Tuning a nanobody against a YlbF/YmcA protein

The target is a Selenomonadaceae protein annotated as control of competence regulator ComK, YlbF/YmcA, and the sequence may cover just one domain. All structures and binding outcomes here are computed predictions, not measurements.

Target: MNDLSVNEAYQGLIMQRVDVIDRAVMQRDEYLEREKALSELEIICQEAGKADFYLNMIDKLQKFEYLMASNCYALGVRDRIQMERMEII

Starting nanobody: QVQLVESGGGLVQAGGSLRLSCAASGFTFEILNMHWYRQAPGKEREWVAAIIIDSGSTHYADSVKGRFTISRDNAKNTVYLQMNSLKPEDTAVYYCNVKSLTGGPGSEHYWGQGTQVTVSA

Modelled complex:
């Protein structure tokens, strides 16, 4: 299996696991408070005539949240592998 | 099933008043805010007013400040738009809009069918 095929499979796994994280996180009070705050900011931006500014900010926030989740998952996998290697013998 | 039912539109003379209503039903998840938008013939849909359900805070487009009042009946999940000092420029289809949680990531906007407001000179 070439490196591109392995990387594509691994990225697919990460996307799947981020979806699991998203579903768990959306049950938390902190996520509800995030949604409430963003909804109020949307209205404030609309009242100021800056709806496009709000949309651009949301796109950036969501991209960062995915980046954080995907990297945390990948690091956890690496840490688990490293711990297992140290215990072989 | 989500439903938004608007009412109260009609024909009125300039300087007159109308009160629009929007009843929201069938929402499974928390409603965050409710809005009024309007669309005049040949124009883009424009935001008019909003009320934040949690705080009761109200917000208005500059074109309607001082003339329109958005309010809410908590018991009925109903929002109102009291429109005073109406001008021919206020002639439009008025749309109710609800932003609500969805049970997944983020929130969504839901739209009503609209009610016609016509202001004659």
């Amino acid at each position: 299996m070439n490196d591109l095929s392995v990387n594509e499979a691994y990225q697919g796994l990460i996307m799947q696991r981020v979806d699991v994280i998203d579903r768990a996180v959306m049950q938390r009070d902190e996520y509800l408070e995030r949604e409430k705050a963003l909804s109020e900011l949307e209205i404030i931006c609309q009242e100021a005539g800056k709806a496009d500014f709000y949309l651009n900010m949301i796109d950036k926030l969501q991209k960062f949240e995915y980046l954080m989740a995907s990297n945390c998952y990948a690091l956890g996998v690496r840490d688990r592998i490293q711990m297992e290697r140290m215990e072989i013998i | 099933q989500v439903q938004l039912v608007e009412s109260g539109g009609g024909l009125v003379q300039a300087g007159g008043s109308l009160r629009l209503s929007c009843a929201a039903s069938g929402f499974t998840f928390e409603i965050l805010n409710m809005h009024w938008y309007r669309q005049a013939p040949g124009k883009e849909r424009e935001w008019v007013a909003a009320i934040i359900i949690d705080s009761g805070s109200t917000h208005y487009a500059d074109s309607v400040k001082g003339r329109f009042t958005i309010s809410r009946d908590n018991a009925k999940n109903t929002v109102y738009l009291q429109m005073n000092s109406l001008k021919p420029e206020d002639t439009a289809v008025y749309y109710c809009n609800v932003k609500s949680l969805t049970g997944g990531p983020g929130s969504e906007h839901y739209w009503g069918q609209g009610t016609q407001v016509t202001v004659s000179a």

Numbering runs sequentially along each chain rather than by an antibody scheme, and every mutation is in the binder.

The starting design, our first lead, lies against a helical, largely acidic surface. Binder residues Asn33, His35, Ala50, Ile52 and His59, from CDR1 and CDR2, gather around the target's Ile43, while the framework meets the target's Gln46 and Glu47. Binder Glu30 pairs with target Lys36, and binder Lys99 with target Glu42. The rest of CDR3 stretches toward the target's Met26, Tyr31 and Glu35.

1. If I had to sum up the prediction for Asp54→Glu plus His59→Phe in a word, it'd be neutral. Both sit in CDR2. The longer Glu54 forms a salt bridge with the target's Lys36, which aspartate only grazes. Phe59 still rests on the target's Ile43 and Glu47 but cannot make histidine's hydrogen bond to Glu47. Gain and loss may cancel, and the starting design remains the current lead.

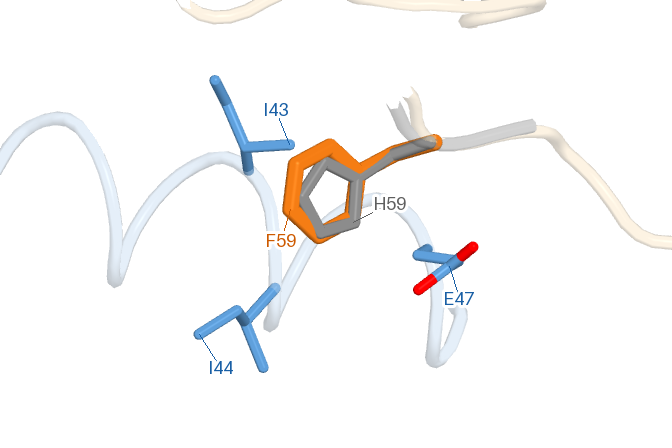
His59→Phe beside target Ile43, Ile44 and Glu47, with the old side chain gray, the new one orange and target residues blue. Throughout, dashed lines are the polar contacts of just the one model drawn; only those that persist from model to model count as bonds in the text.

2. The combination of Asn33→Arg, Pro105→Phe and His109→Asp is likely a major setback for predicted binding. In the current lead, Asn33 lies against the target's Ile43, Pro105 rests on its Met26, and His109 hydrogen-bonds to its Glu42. The mutant cannot be placed reliably, so explanations are guesses: arginine may crowd Ile43, and aspartate may repel Glu42. None of the mutations is kept.

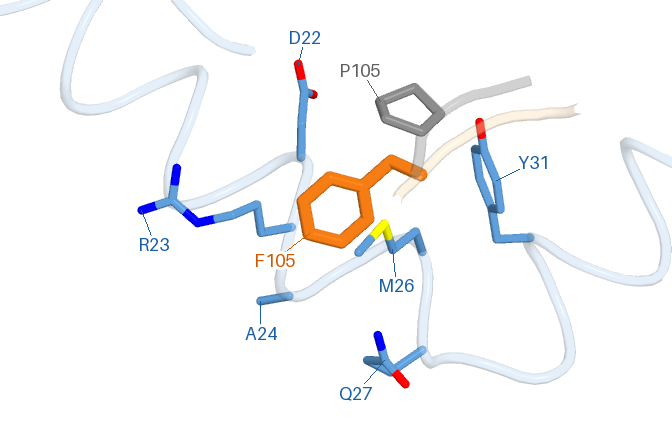
Pro105→Phe overlaid on the earlier design's pose, near target Asp22, Met26 and Tyr31.

3. On the matter of Asn33→Gly with Asp54→Glu, predicted binding improves. Gly33, in CDR1, gives up asparagine's contact with the target's Ile43 and just brushes its Ser39. Glu54 now leans on the target's Lys36, though it also nears the like-charged Glu33 there. Since Glu54 was part of the neutral first mutant, I suspect that making room at position 33 helps, but neither mutation is tested alone. This becomes the current lead.

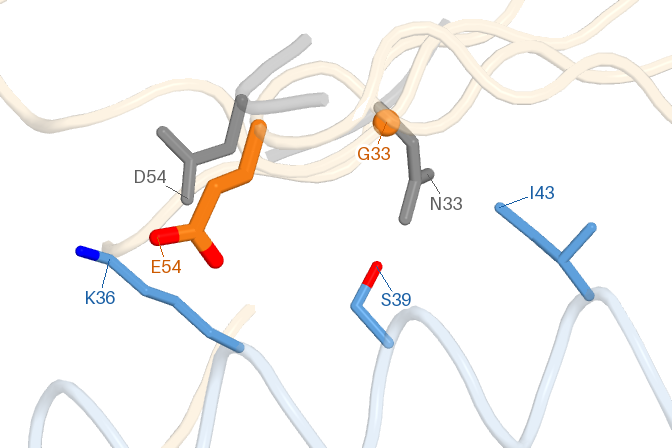
Asp54→Glu and Asn33→Gly with target Lys36, Ser39 and Ile43.

4. Benchmarked against the current lead, the mutant with Ile52→Ser and Gly106→Asn ranks far lower for predicted binding. Ile52 normally covers the target's Glu40 and Ile43, and Gly106 makes a backbone hydrogen bond to its Tyr31. No trustworthy pose emerges. Small, polar serine probably sacrifices hydrophobic contact, while asparagine may not suit the CDR3 backbone at 106. Both are dropped.

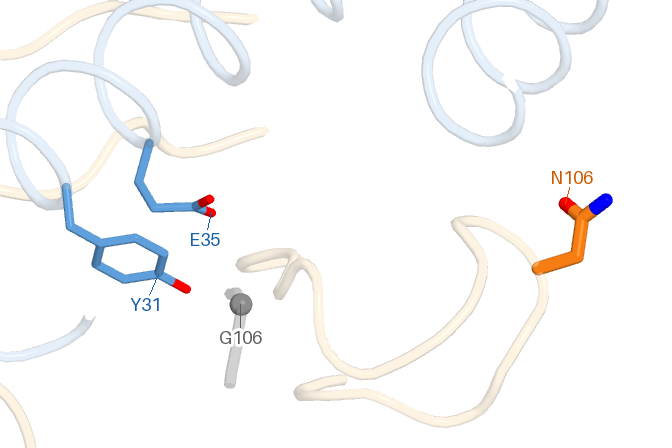
Gly106→Asn overlaid on the earlier design's pose, beside target Tyr31 and Glu35.

5. Carrying Gly33→Phe and Glu54→Asp, the binder is predicted to be severely impaired relative to the current lead. Its position on the target becomes uncertain. Aspartate shortens the side chain resting on the target's Lys36, but the starting design accommodates that residue. The likelier problem is a bulky ring where glycine sits close to the target's Ser39. The lead stands.

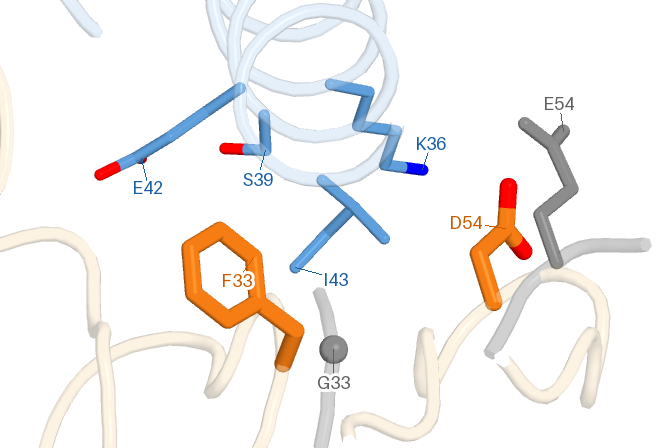
Gly33→Phe and Glu54→Asp with target Lys36, Ser39, Glu42 and Ile43.

6. The computed binding call for Gly33→Tyr with Gly106→Met is a large loss. Again there is no dependable pose. The mutations put big side chains where the current lead has none, one by the target's Ser39 and the other at the backbone hydrogen bond to its Tyr31. Crowding at either site could be responsible, and neither change is kept.

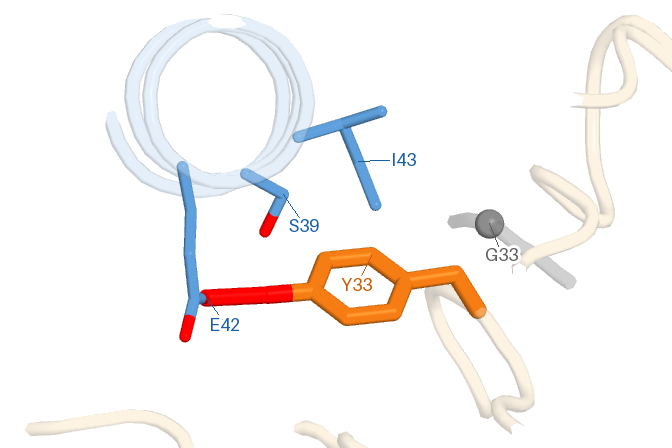
Gly33→Tyr beside target Ser39, Glu42 and Ile43.

7. In a word, the prediction for Ile51→Leu, Gly104→Ile and Gly106→Pro is worse. Position 51 loses its faint touch on the target's Ile43, and Ile104 only skims the target's Arg23 and Met26. Pro106 lacks glycine's backbone hydrogen bond to the target's Tyr31, perhaps because proline has no amide hydrogen and stiffens the loop. Binder Pro105 settles onto Tyr31, apparently without compensating. The current lead stays.

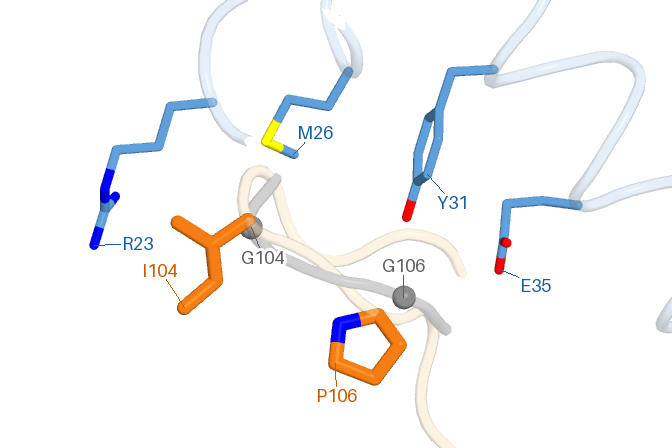
Gly106→Pro and Gly104→Ile with target Arg23, Met26, Tyr31 and Glu35.

8. Glu54→Phe together with Pro105→Gly is likely a setback for predicted binding. Phe54 still lies along the target's Lys36 but offers it no opposite charge. Gly105, like proline, hardly reaches the target's Met26 and Tyr31. The contacts change too little to explain the result, though lost charge attraction or a floppier CDR3 could contribute. Both mutations are discarded.

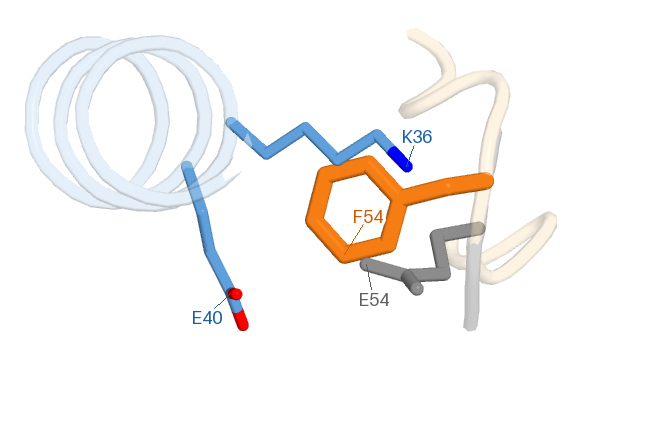
Glu54→Phe near target Lys36 and Glu40.

9. With Leu32→Phe and Ala50→Asn, predicted binding suffers badly. In the current lead, the binder's Leu32 fits against the target's Glu35 and Ser39, and Ala50 sits on its Ile43. The mutant finds no convincing placement. Both replacements are larger, and asparagine brings a polar amide to a greasy contact, so either may spoil a snug fit. Neither goes forward.

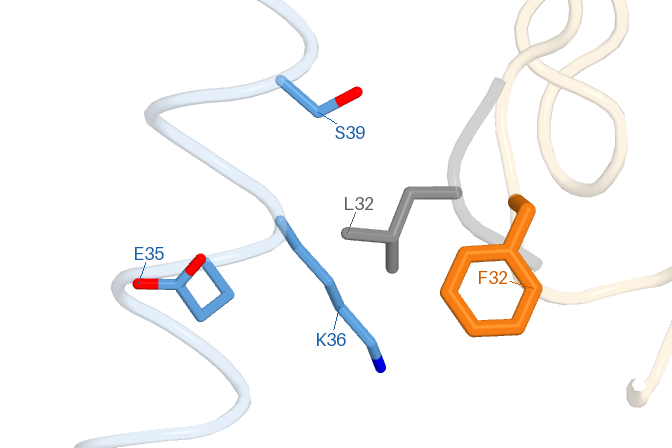
Leu32→Phe overlaid on the earlier design's pose, with target Glu35, Lys36 and Ser39.

10. Set against the current lead, the mutant with Ala50→Pro and Pro105→Leu ranks much lower for predicted binding. Its pose is too uncertain to read. Proline could distort the strand that presents position 50 to the target's Ile43. Leucine alters a CDR3 position only lightly engaged with the target's Met26 and Tyr31, and its share of the effect is unknown. The lead is unchanged.

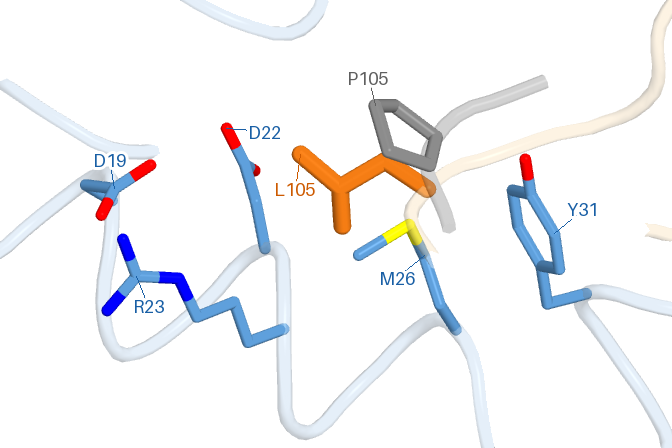
Pro105→Leu overlaid on the earlier design's pose, near target Asp22, Met26 and Tyr31.

11. Carrying His35→Ile and Leu101→Ala, the binder is expected to bind far more weakly than the current lead. His35 normally meets the target's Ile43, and Leu101 lies against its Glu35. With no reliable pose, I can only suggest that branched isoleucine fits less well than a flat ring, or that alanine leaves a gap under CDR3. Both are set aside.

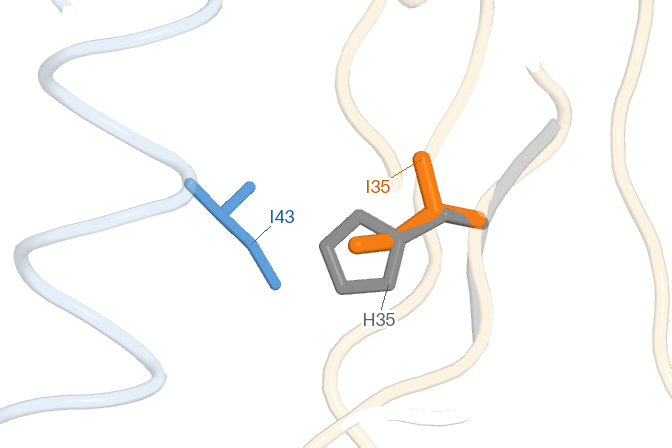
His35→Ile overlaid on the earlier design's pose, next to target Ile43.

12. The computed binding call for Leu101→Asn with Gly104→Trp is a loss. Asn101 keeps leucine's contact with the target's Glu35. Trp104 spreads over the target's Asp22, Arg23 and Met26, and binder Lys99 picks up contact with target Ser39. However, binder Gly106 loses its backbone hydrogen bond to target Tyr31, suggesting that the added contact comes at the expense of the loop's seating. The current lead holds.

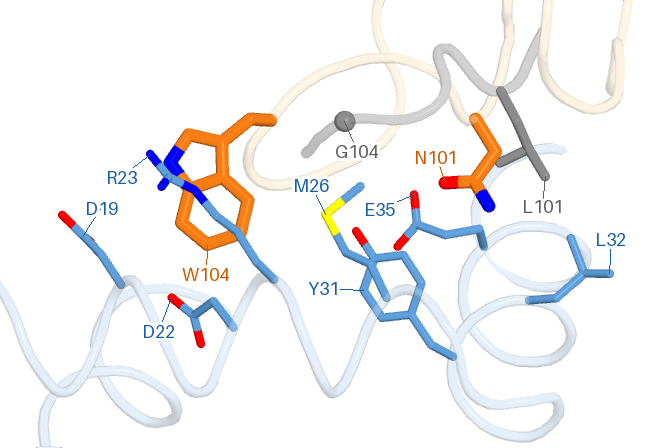
Gly104→Trp and Leu101→Asn among target Asp22, Arg23, Met26, Tyr31 and Glu35.

13. Summed up briefly, the prediction for Glu30→Ser, Ala50→Val and Gly104→Ala is much worse. No clear pose survives. Serine cannot replace Glu30's salt bridge to the target's Lys36, valine adds bulk against its Ile43, and alanine may restrict CDR3 near its Met26. This is another steep drop involving position 50, though always alongside other mutations. Nothing is carried forward.

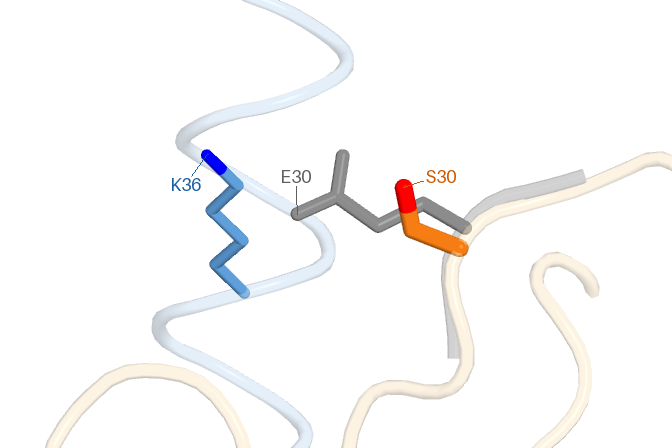
Glu30→Ser overlaid on the earlier design's pose, beside target Lys36.

14. Lys99→Arg with Pro105→Tyr is likely an improvement in predicted binding. Arg99 keeps the salt bridge to the target's Glu42, while its longer, broader side chain contacts the target's Leu38 and Ser39 and hydrogen-bonds to its Tyr54. Tyr105 lays its ring against the target's Asp22, Met26 and Tyr31, a patch that proline only grazes. Either or both could drive the gain, and this mutant becomes the current lead.

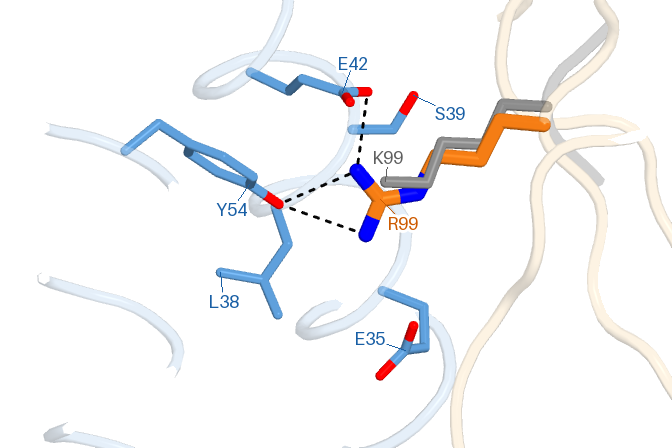
Lys99→Arg with target Glu35, Leu38, Ser39, Glu42 and Tyr54.

15. As for Ile53→Val, Glu54→Asp and Gly103→Ser, predicted binding improves. In the current lead, Glu54 forms a salt bridge with the target's Lys36 but also approaches its Glu40. The shorter aspartate keeps the bridge without that like-charge encounter. Ser103 adds a backbone hydrogen bond to the target's Arg23, while position 53 has no lasting target contact either way. The credit cannot be divided, and all three enter the current lead.

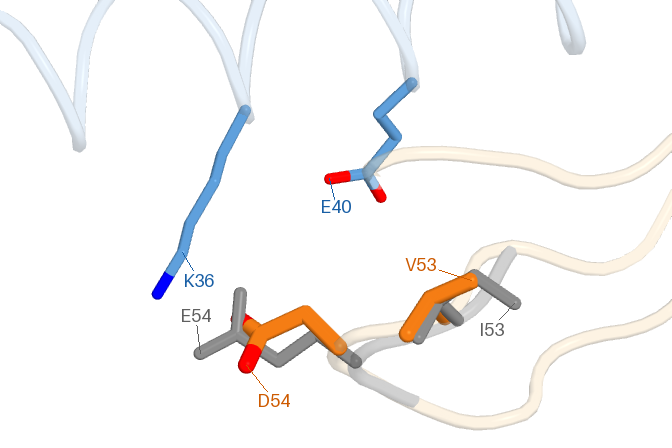
Glu54→Asp and Ile53→Val with target Lys36 and Glu40.

16. Benchmarked against the current lead, the mutant with Asp54→Ser, Ser103→Gly and Ser107→Thr ranks lower for predicted binding. Ser54 lets go of the target's Lys36, and Gly103 loses the backbone hydrogen bond to its Arg23. Thr107 touches the target's Glu35 but lacks serine's backbone and side-chain hydrogen bonds to it. Binder Glu30 also slips off the target's Leu32. These losses plausibly add up, and the mutations are dropped.

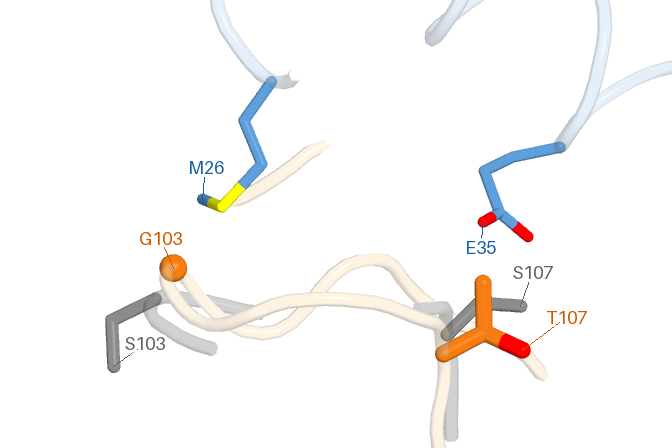
Ser107→Thr and Ser103→Gly with target Met26 and Glu35.

The best design overall is mutant 15, which carries Asn33→Gly, Ile53→Val, Lys99→Arg, Gly103→Ser and Pro105→Tyr, with position 54 back at aspartate. It is predicted to bind far better than the starting design, with moderate confidence in the modelled interface.

Final nanobody: QVQLVESGGGLVQAGGSLRLSCAASGFTFEILGMHWYRQAPGKEREWVAAIIVDSGSTHYADSVKGRFTISRDNAKNTVYLQMNSLKPEDTAVYYCNVRSLTSGYGSEHYWGQGTQVTVSA

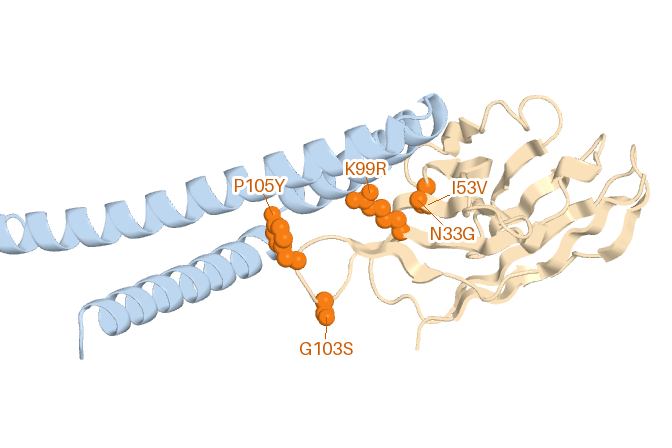
The final complex, with the target pale blue, the binder pale orange and side chains that differ from the start as orange spheres.

So what does this target want? The predictions favor a close fit around its Ile43, supplied by binder His35, Ala50, Ile52 and His59, with glycine nearby at 33 and leucine at 32. They favor acidic residues at binder positions 30 and 54 for the target's Lys36, and arginine at 99 with His109 for its Glu42. Binder Tyr37, Trp47, Tyr60 and Lys65, never varied here, hold the target's Gln46 and Glu47.

Along CDR3, the favored pattern is Tyr105 on the target's Met26 and Tyr31 patch, Leu101 on its Glu35, and hydrogen bonds from Ser103, Gly106 and Ser107 to its Arg23, Tyr31 and Glu35, respectively. An aromatic ring at 105 is no guarantee, since phenylalanine there is part of a mutant with a steep predicted loss.

Because mutations always come in groups, the warnings are inferences. The predictions argue against bulky residues at binder position 33, replacing Ala50, Gly104 or Gly106, removing the charges facing the target's Lys36, and trading CDR3's hydrogen bonds for extra bulk.